Student: The target is an endonuclease from Caudoviricetes: MFSDSKSEQLPTWPECKDKPTSLPNCNEMMHGKLLFKPEPVSYVVEHKYNPDFLLMAPEGKLLVEVKGYFQESSEAAKYIWVRKSLPEGEELVFVFERPQTEFHWLKKRKDGTRQTMAEWADKNEFRWFTLESFKEQYFVAKE

The starting design is a 75-residue minibinder: SEPDELIRRIEEFGRRVKNDPEFAFAAASLKGGVERLKPRDEAGEHPRENRLMFLIFSEALEYLQRAWKIKIARQ

Predicted starting complex, target first:
């Protein structure tokens, strides 16, 4: 906060959009060693997510979410943030009851359809399964 | 009920595999999963997702039984 410079003059604050000619920019108050509009700091709000179950697969730890539909757009966004928070070797995957279920909050496209859960998962690069494809992938005992 | 029957089958399997830590853990975990469905299924809460969860857990038990059979046949 304070400068120990002994012959200091006020610097120009070039980062202020409408900065005064002879005053600190909007982020700093230089002569008093106070910062006017300092750089932002990040803070964290922690959220917890419980998958429906875990599967230890050959490719790694799978967090499995079983879904019939999404209630609202914020739920879809939540899963994207969950994936971003996962450590390496962990993956969120879906088992959909009906992959063709449309998102009810979206407007119809020109062809009369809305984005489906499967299309959303594909677009966002989530792996998804039906019961049958999940079984075929993970519930096969090799001899 | 269907969940109660599945729990009984898991318990029978658990007794069969009790001396194998991996299979015993899997059986206990699966039992816990099915037990968490019972109040929701009976109350009608999230019935479509609970049905799919039940079916997944049924398939998981059948998989564990097949994997066990293969394991003991190799020993």
């Amino acid at each position: 906060m304070f400068s120990d410079s002994k012959s200091e003059q006020l610097p120009t604050w070039p980062e202020c959009k409408d900065k005064p000619t002879s005053l600190p920019n909007c982020n700093e108050m230089m002569h008093g060693k106070l910062l006017f509009k300092p750089e932002p700091v990040s803070y964290v709000v922690e959220h917890k997510y419980n998958p429906d179950f875990l599967l230890m697969a050959p490719e790694g730890k799978l967090l499995v979410e079983v879904k019939g539909y999404f209630q609202e757009s914020s739920e879809a966004a939540k899963y994207i943030w969950v994936r971003k928070s996962l450590p390496e070797g962990e993956e969120l995957v879906f088992v959909f009851e009906r992959p063709q279920t449309e998102f009810h909050w979206l407007k119809k496209r020109k062809d009369g359809t809305r984005q489906t859960m499967a299309e959303w998962a594909d677009k966002n690069e989530f792996r998804w399964f039906t019961l049958e494809s999940f079984k075929e992938q993970y519930f096969v005992a090799k001899e | 009920s269907e969940p109660d029957e599945l729990i009984r089958r898991i318990e029978e399997f658990g007794r069969r595999v009790k001396n194998d830590p991996e299979f015993a853990f899997a059986a206990a975990s699966l039992k816990g999963g099915v037990e968490r469905l019972k109040p929701r299924d009976e109350a009608g809460e999230h019935p479509r997702e609970n049905r799919l969860m039940f079916l997944i857990f049924s398939e998981a038990l059948e998989y564990l039984q097949r994997a066990w059979k293969i394991k003991i046949a190799r020993q």

How does it sit on the target?

Tutor: The structures here are computed rather than measured, so every effect on binding is a prediction too. The binder lays its third helix against the target. At one end, binder R48 and E49 form salt bridges with target E97 and K67, respectively. In the middle, binder L52, M53, L55, I56, F57 and A60 cover a largely hydrophobic surface that includes target F53, V66, V95, L131 and F139, while binder E59 pairs with target K135. Farther along, binder Y63, R66, I70 and R74 follow the target's tail, from F139 to E143.

Student: What happens with A67→I, in helix 3?

Tutor: It is predicted to impair binding. Alanine only grazes target A141, and isoleucine rests against it more fully. However, binder I70 loses its own contact with A141, and binder R74 loses its hydrogen bond to the backbone of target E143. The added bulk may displace the tail. The starting sequence remains the working design.

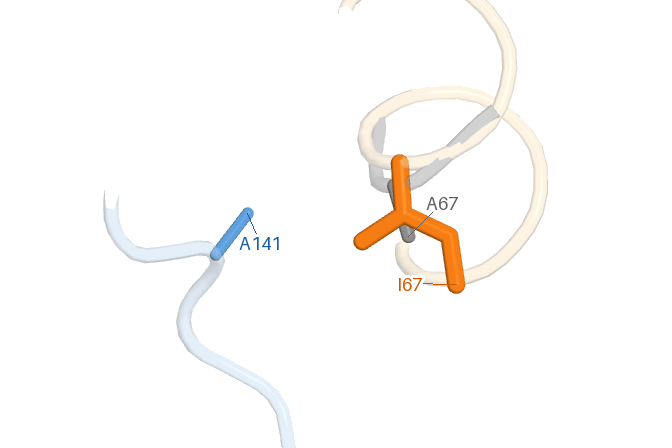
A67→I beside target A141, with the old side chain gray, the new one orange and the target blue. Only one of the repeated predictions is pictured each time, with dashes for its possible hydrogen bonds; the discussion ignores those that don't recur across predictions.

Student: And G33→N, in helix 2?

Tutor: This change is predicted to improve binding, so the candidate becomes the working design. Glycine has no lasting contact with the target, whereas asparagine brushes target D52 and F53. It may extend the interface a little, or steady the helix by replacing a flexible glycine.

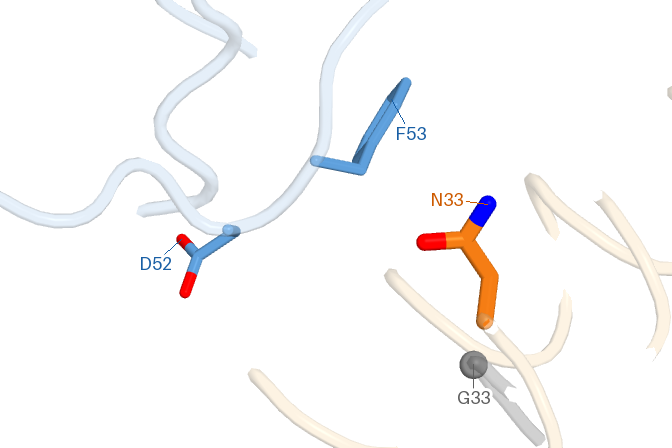
G33→N with target D52 and F53.

Student: How does R48→H fare, back in helix 3?

Tutor: It is predicted to impair binding greatly, and R48 stays. Histidine still lies against target E97 and hydrogen-bonds to it, but the salt bridge is gone. A shorter, mostly uncharged side chain seems a poor substitute for arginine beside this acid.

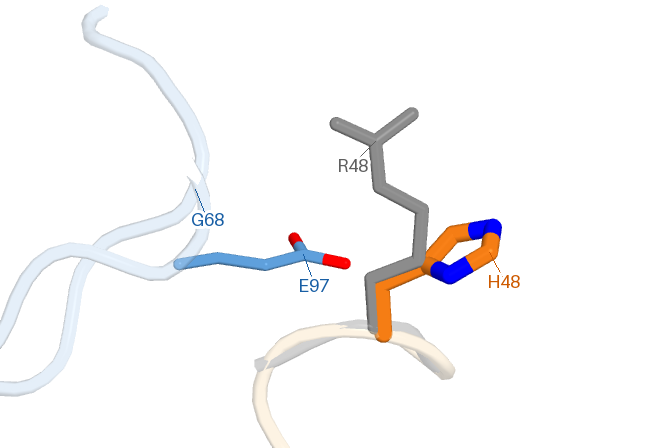
R48→H with target G68 and E97.

Student: What about P3→I, in helix 1?

Tutor: Binding is predicted to improve, and I3 joins N33 in the working design. Neither proline nor isoleucine keeps any contact with the target, so the interface offers no explanation. An effect on the binder's own fold is possible.

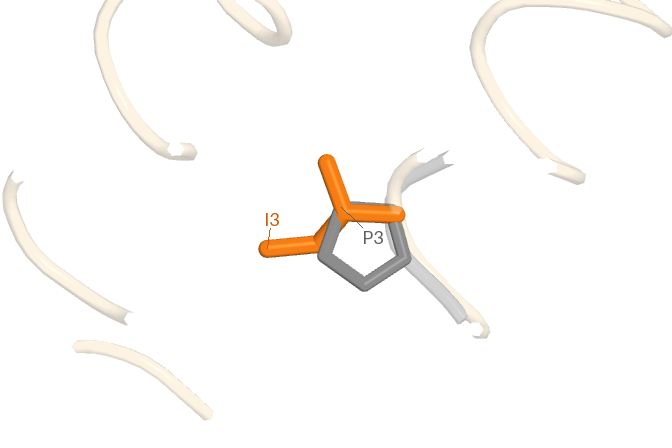
P3→I, with no target residue near enough to show.

Student: What does A67→S do?

Tutor: Predicted binding is essentially unchanged, so alanine stays. Serine skims target A141 just as alanine does. Taken with the isoleucine result, this suggests that the position suits a small side chain.

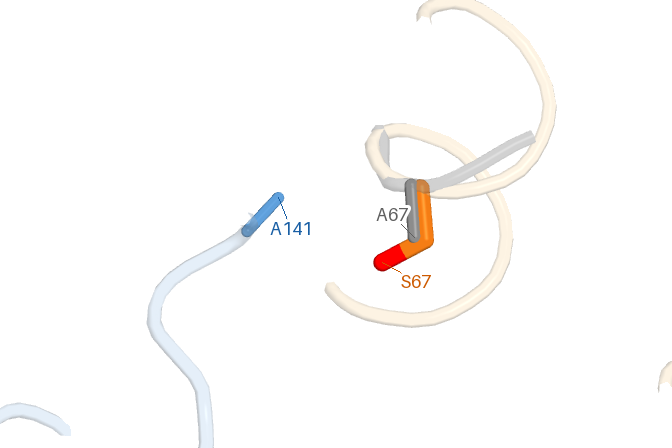
A67→S next to target A141.

Student: And M53→L, in helix 3?

Tutor: It makes little difference to predicted binding and is not kept. In the working design, methionine sits against target D52 and V66. Leucine preserves those contacts and also reaches target F53, so either hydrophobic side chain appears to serve.

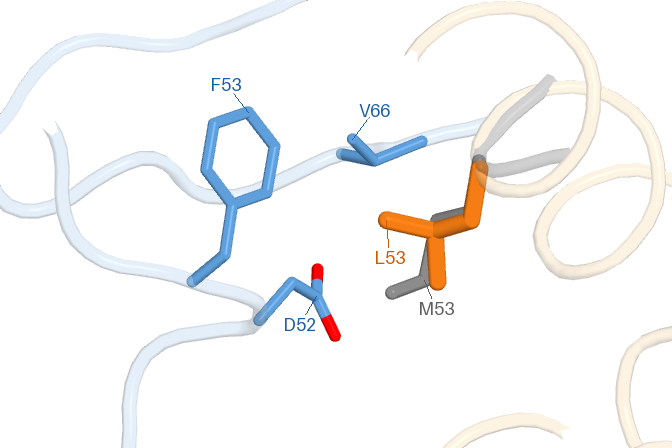
M53→L among target D52, F53 and V66.

Student: How about R66→K, farther along that helix?

Tutor: The candidate is predicted to bind about as well, and R66 remains. Arginine's hydrogen bond to the backbone of target F139 gives way to a faint contact between lysine and target A141. That bond apparently contributes little.

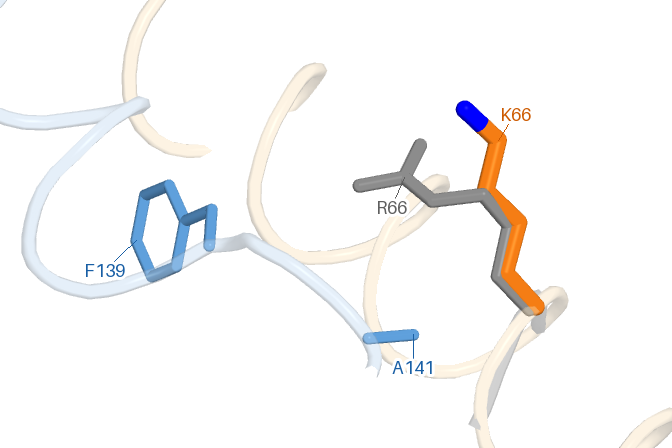
R66→K near target F139 and A141.

Student: What comes of P39→A, in helix 2?

Tutor: Predicted binding holds level, and the change is set aside. Neither residue engages the target steadily. Elsewhere, binder E49 loses its salt bridge with target K67 and binder L52 loses touch with target L131, without evident cost.

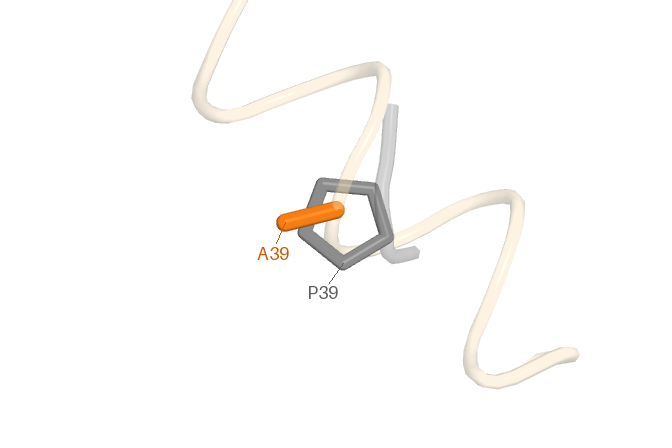
P39→A, with no target residue close enough to draw.

Student: And A60→V, in the middle of helix 3?

Tutor: That is predicted to impair binding severely, so A60 is retained. Alanine nestles against target F139, but with valine the binder cannot be placed reliably, leaving no contacts to compare. Plausibly, a branched side chain has no room against that ring.

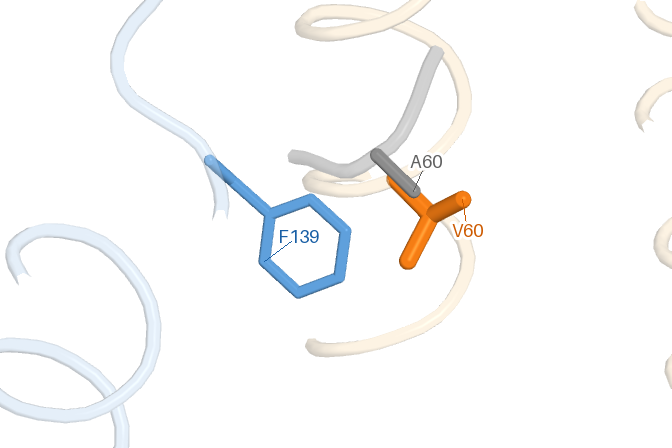
A60→V with target F139.

Student: What happens with I56→V, a turn earlier?

Tutor: It is predicted to impair binding sharply, and I56 stays. Isoleucine fits among target F53, V95, L131, F134 and F139. Valine, one carbon smaller, keeps the others but no longer reaches V95, which probably leaves this hydrophobic pocket underfilled.

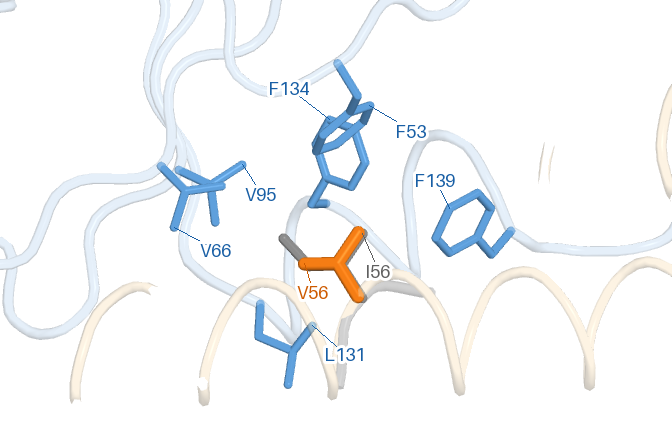
I56→V amid target F53, V66, V95, L131, F134 and F139.

Student: How does R74→H do, near the binder's C-terminus?

Tutor: No real shift in binding is predicted, so the working design keeps arginine. It lies along target E143 and hydrogen-bonds to the backbone of target K142 and E143, while histidine merely grazes E143. Those bonds therefore look dispensable.

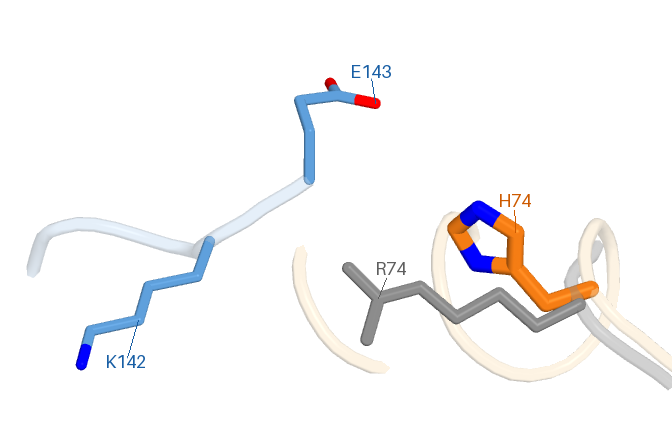
R74→H beside target K142 and E143.

Student: And R74→Y?

Tutor: Tyrosine is predicted to impair binding and is not adopted. It also gives up the backbone bonds and only brushes target E143. Since histidine does the same without penalty, the contacts don't explain the difference, though the larger ring may be harder to accommodate.

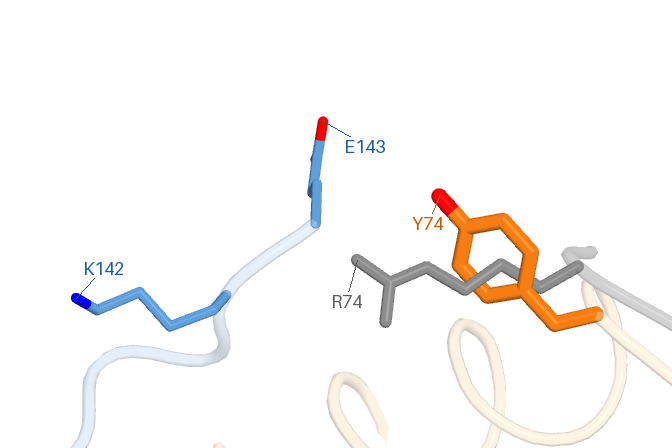
R74→Y beside target K142 and E143.

Student: What about E49→D, early in helix 3?

Tutor: This change is predicted to impair binding, so E49 stays. Aspartate retains the salt bridge with target K67 and the hydrogen bond to the backbone of target G68, but no longer sits snugly against G68. Making the same bonds with a shorter side chain may strain the fit.

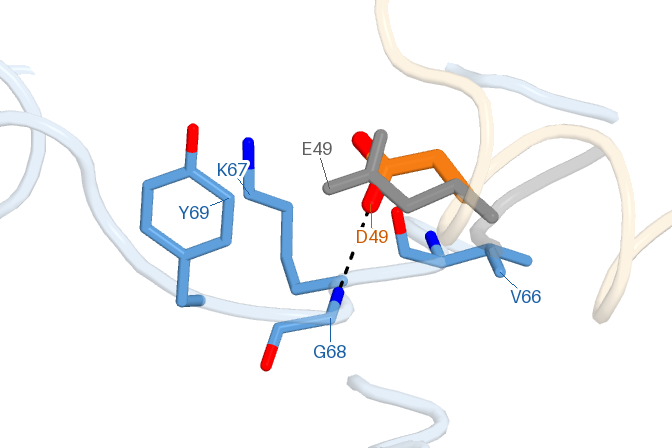
E49→D with target V66, K67, G68 and Y69.

Student: What if the charge reverses, with E49→K?

Tutor: Binding is predicted to stay about the same, and glutamate remains. Lysine leaves target K67 and G68, forms salt bridges with target D52 and E65, and leans on target V66. Meanwhile, binder R48 gains a hydrogen bond to the backbone of G68, and binder L52 loses contact with target L131. The target offers both charges here, so a long side chain can apparently find partners either way.

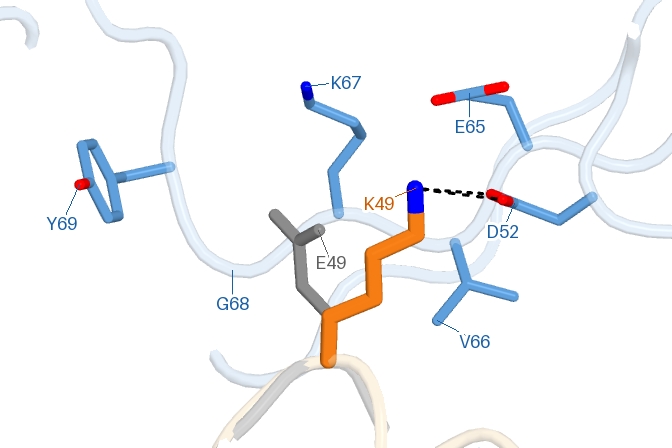
E49→K with target D52, E65 and V66 through Y69.

Student: How does I70→Y fare, late in helix 3?

Tutor: It is predicted to impair binding heavily and is dropped. Isoleucine touches target A141 and E143, whereas tyrosine keeps only A141. Binder R74 also loses its contact and backbone hydrogen bond with E143. The bulky ring may keep the tail from settling along the helix.

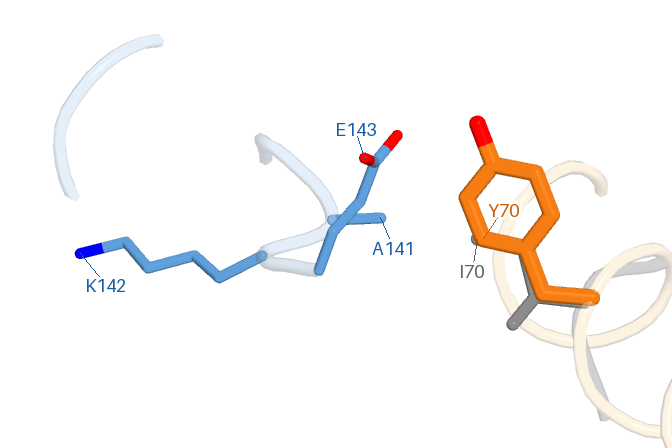
I70→Y alongside target A141, K142 and E143.

Student: And L52→Q, toward the other end of that helix?

Tutor: Glutamine is predicted to impair binding by a wide margin, so L52 stays. Leucine lies against target V66, V95, E97 and L131, and glutamine retains only L131. The binder shifts: its N33 now meets target F53 and hydrogen-bonds to the backbone of target L54, and its R36 bonds to the backbone of target P51. But binder E49 loses its salt bridge with target K67, and binder M53 and L55 part from target D52 and L131, respectively. A polar amide probably suits this greasy patch poorly, and the new bonds do not appear to compensate.

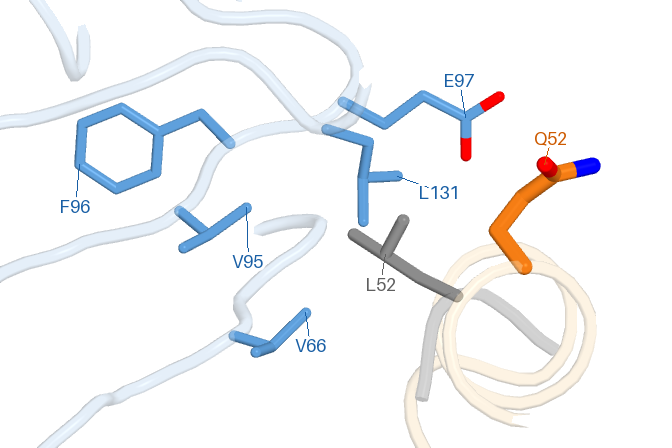
L52→Q among target V66, V95, F96, E97 and L131.

Student: What does I70→Q do?

Tutor: It is predicted to impair binding, though less than tyrosine, and I70 is kept. Glutamine trades the close fit against target A141 and E143 for a hydrogen bond to the backbone of target K142. Both substitutions suggest that a medium-sized hydrophobic side chain holds this stretch better.

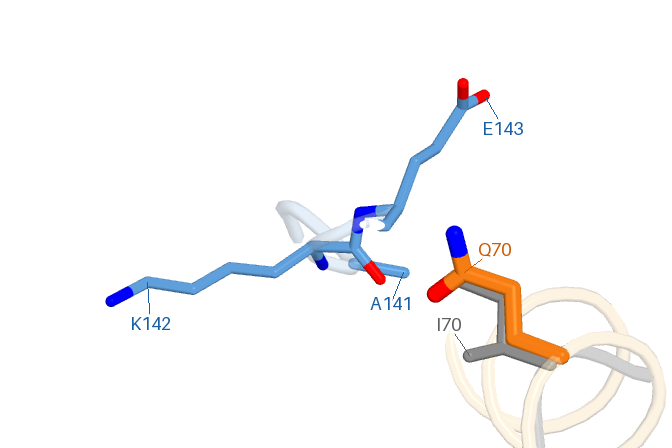
I70→Q alongside target A141, K142 and E143.

Student: Which design comes out best overall?

Tutor: The one carrying P3→I + G33→N: SEIDELIRRIEEFGRRVKNDPEFAFAAASLKGNVERLKPRDEAGEHPRENRLMFLIFSEALEYLQRAWKIKIARQ

Together these changes are predicted to improve binding greatly over the start, and the interface is modelled with confidence. Helix 3 is unaltered in sequence and still dominates. Binder R40, in helix 2, now forms a salt bridge with target D52, while binder E59 touches target K135 without its earlier salt bridge.

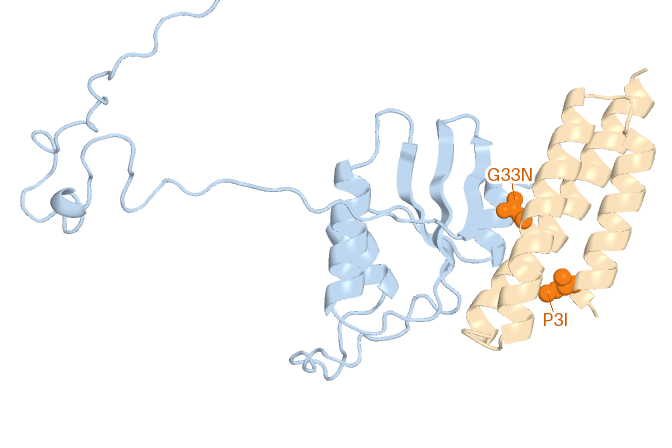
The final complex, with the target pale blue, the binder pale orange and the changed side chains, I3 and N33, as orange spheres.

Student: So what does this target want from a binder?

Tutor: The predictions favor a helix with a closely fitted hydrophobic face: leucine at 52 and isoleucine at 56 reaching target V95, a small alanine at 60 against target F139, and isoleucine at 70 along the target's tail. They also favor arginine at 48 opposite target E97, asparagine at 33 on the rim and, for unclear reasons, isoleucine at 3. There is more latitude elsewhere on the binder, with glutamate or lysine at 49, methionine or leucine at 53, arginine or lysine at 66, alanine or serine at 67, and arginine or histidine at 74. They argue against losing the charge at 48, shortening 49 or 56, placing a polar amide at 52 or 70, adding bulk at 60 or 67, and putting tyrosine at 70 or 74.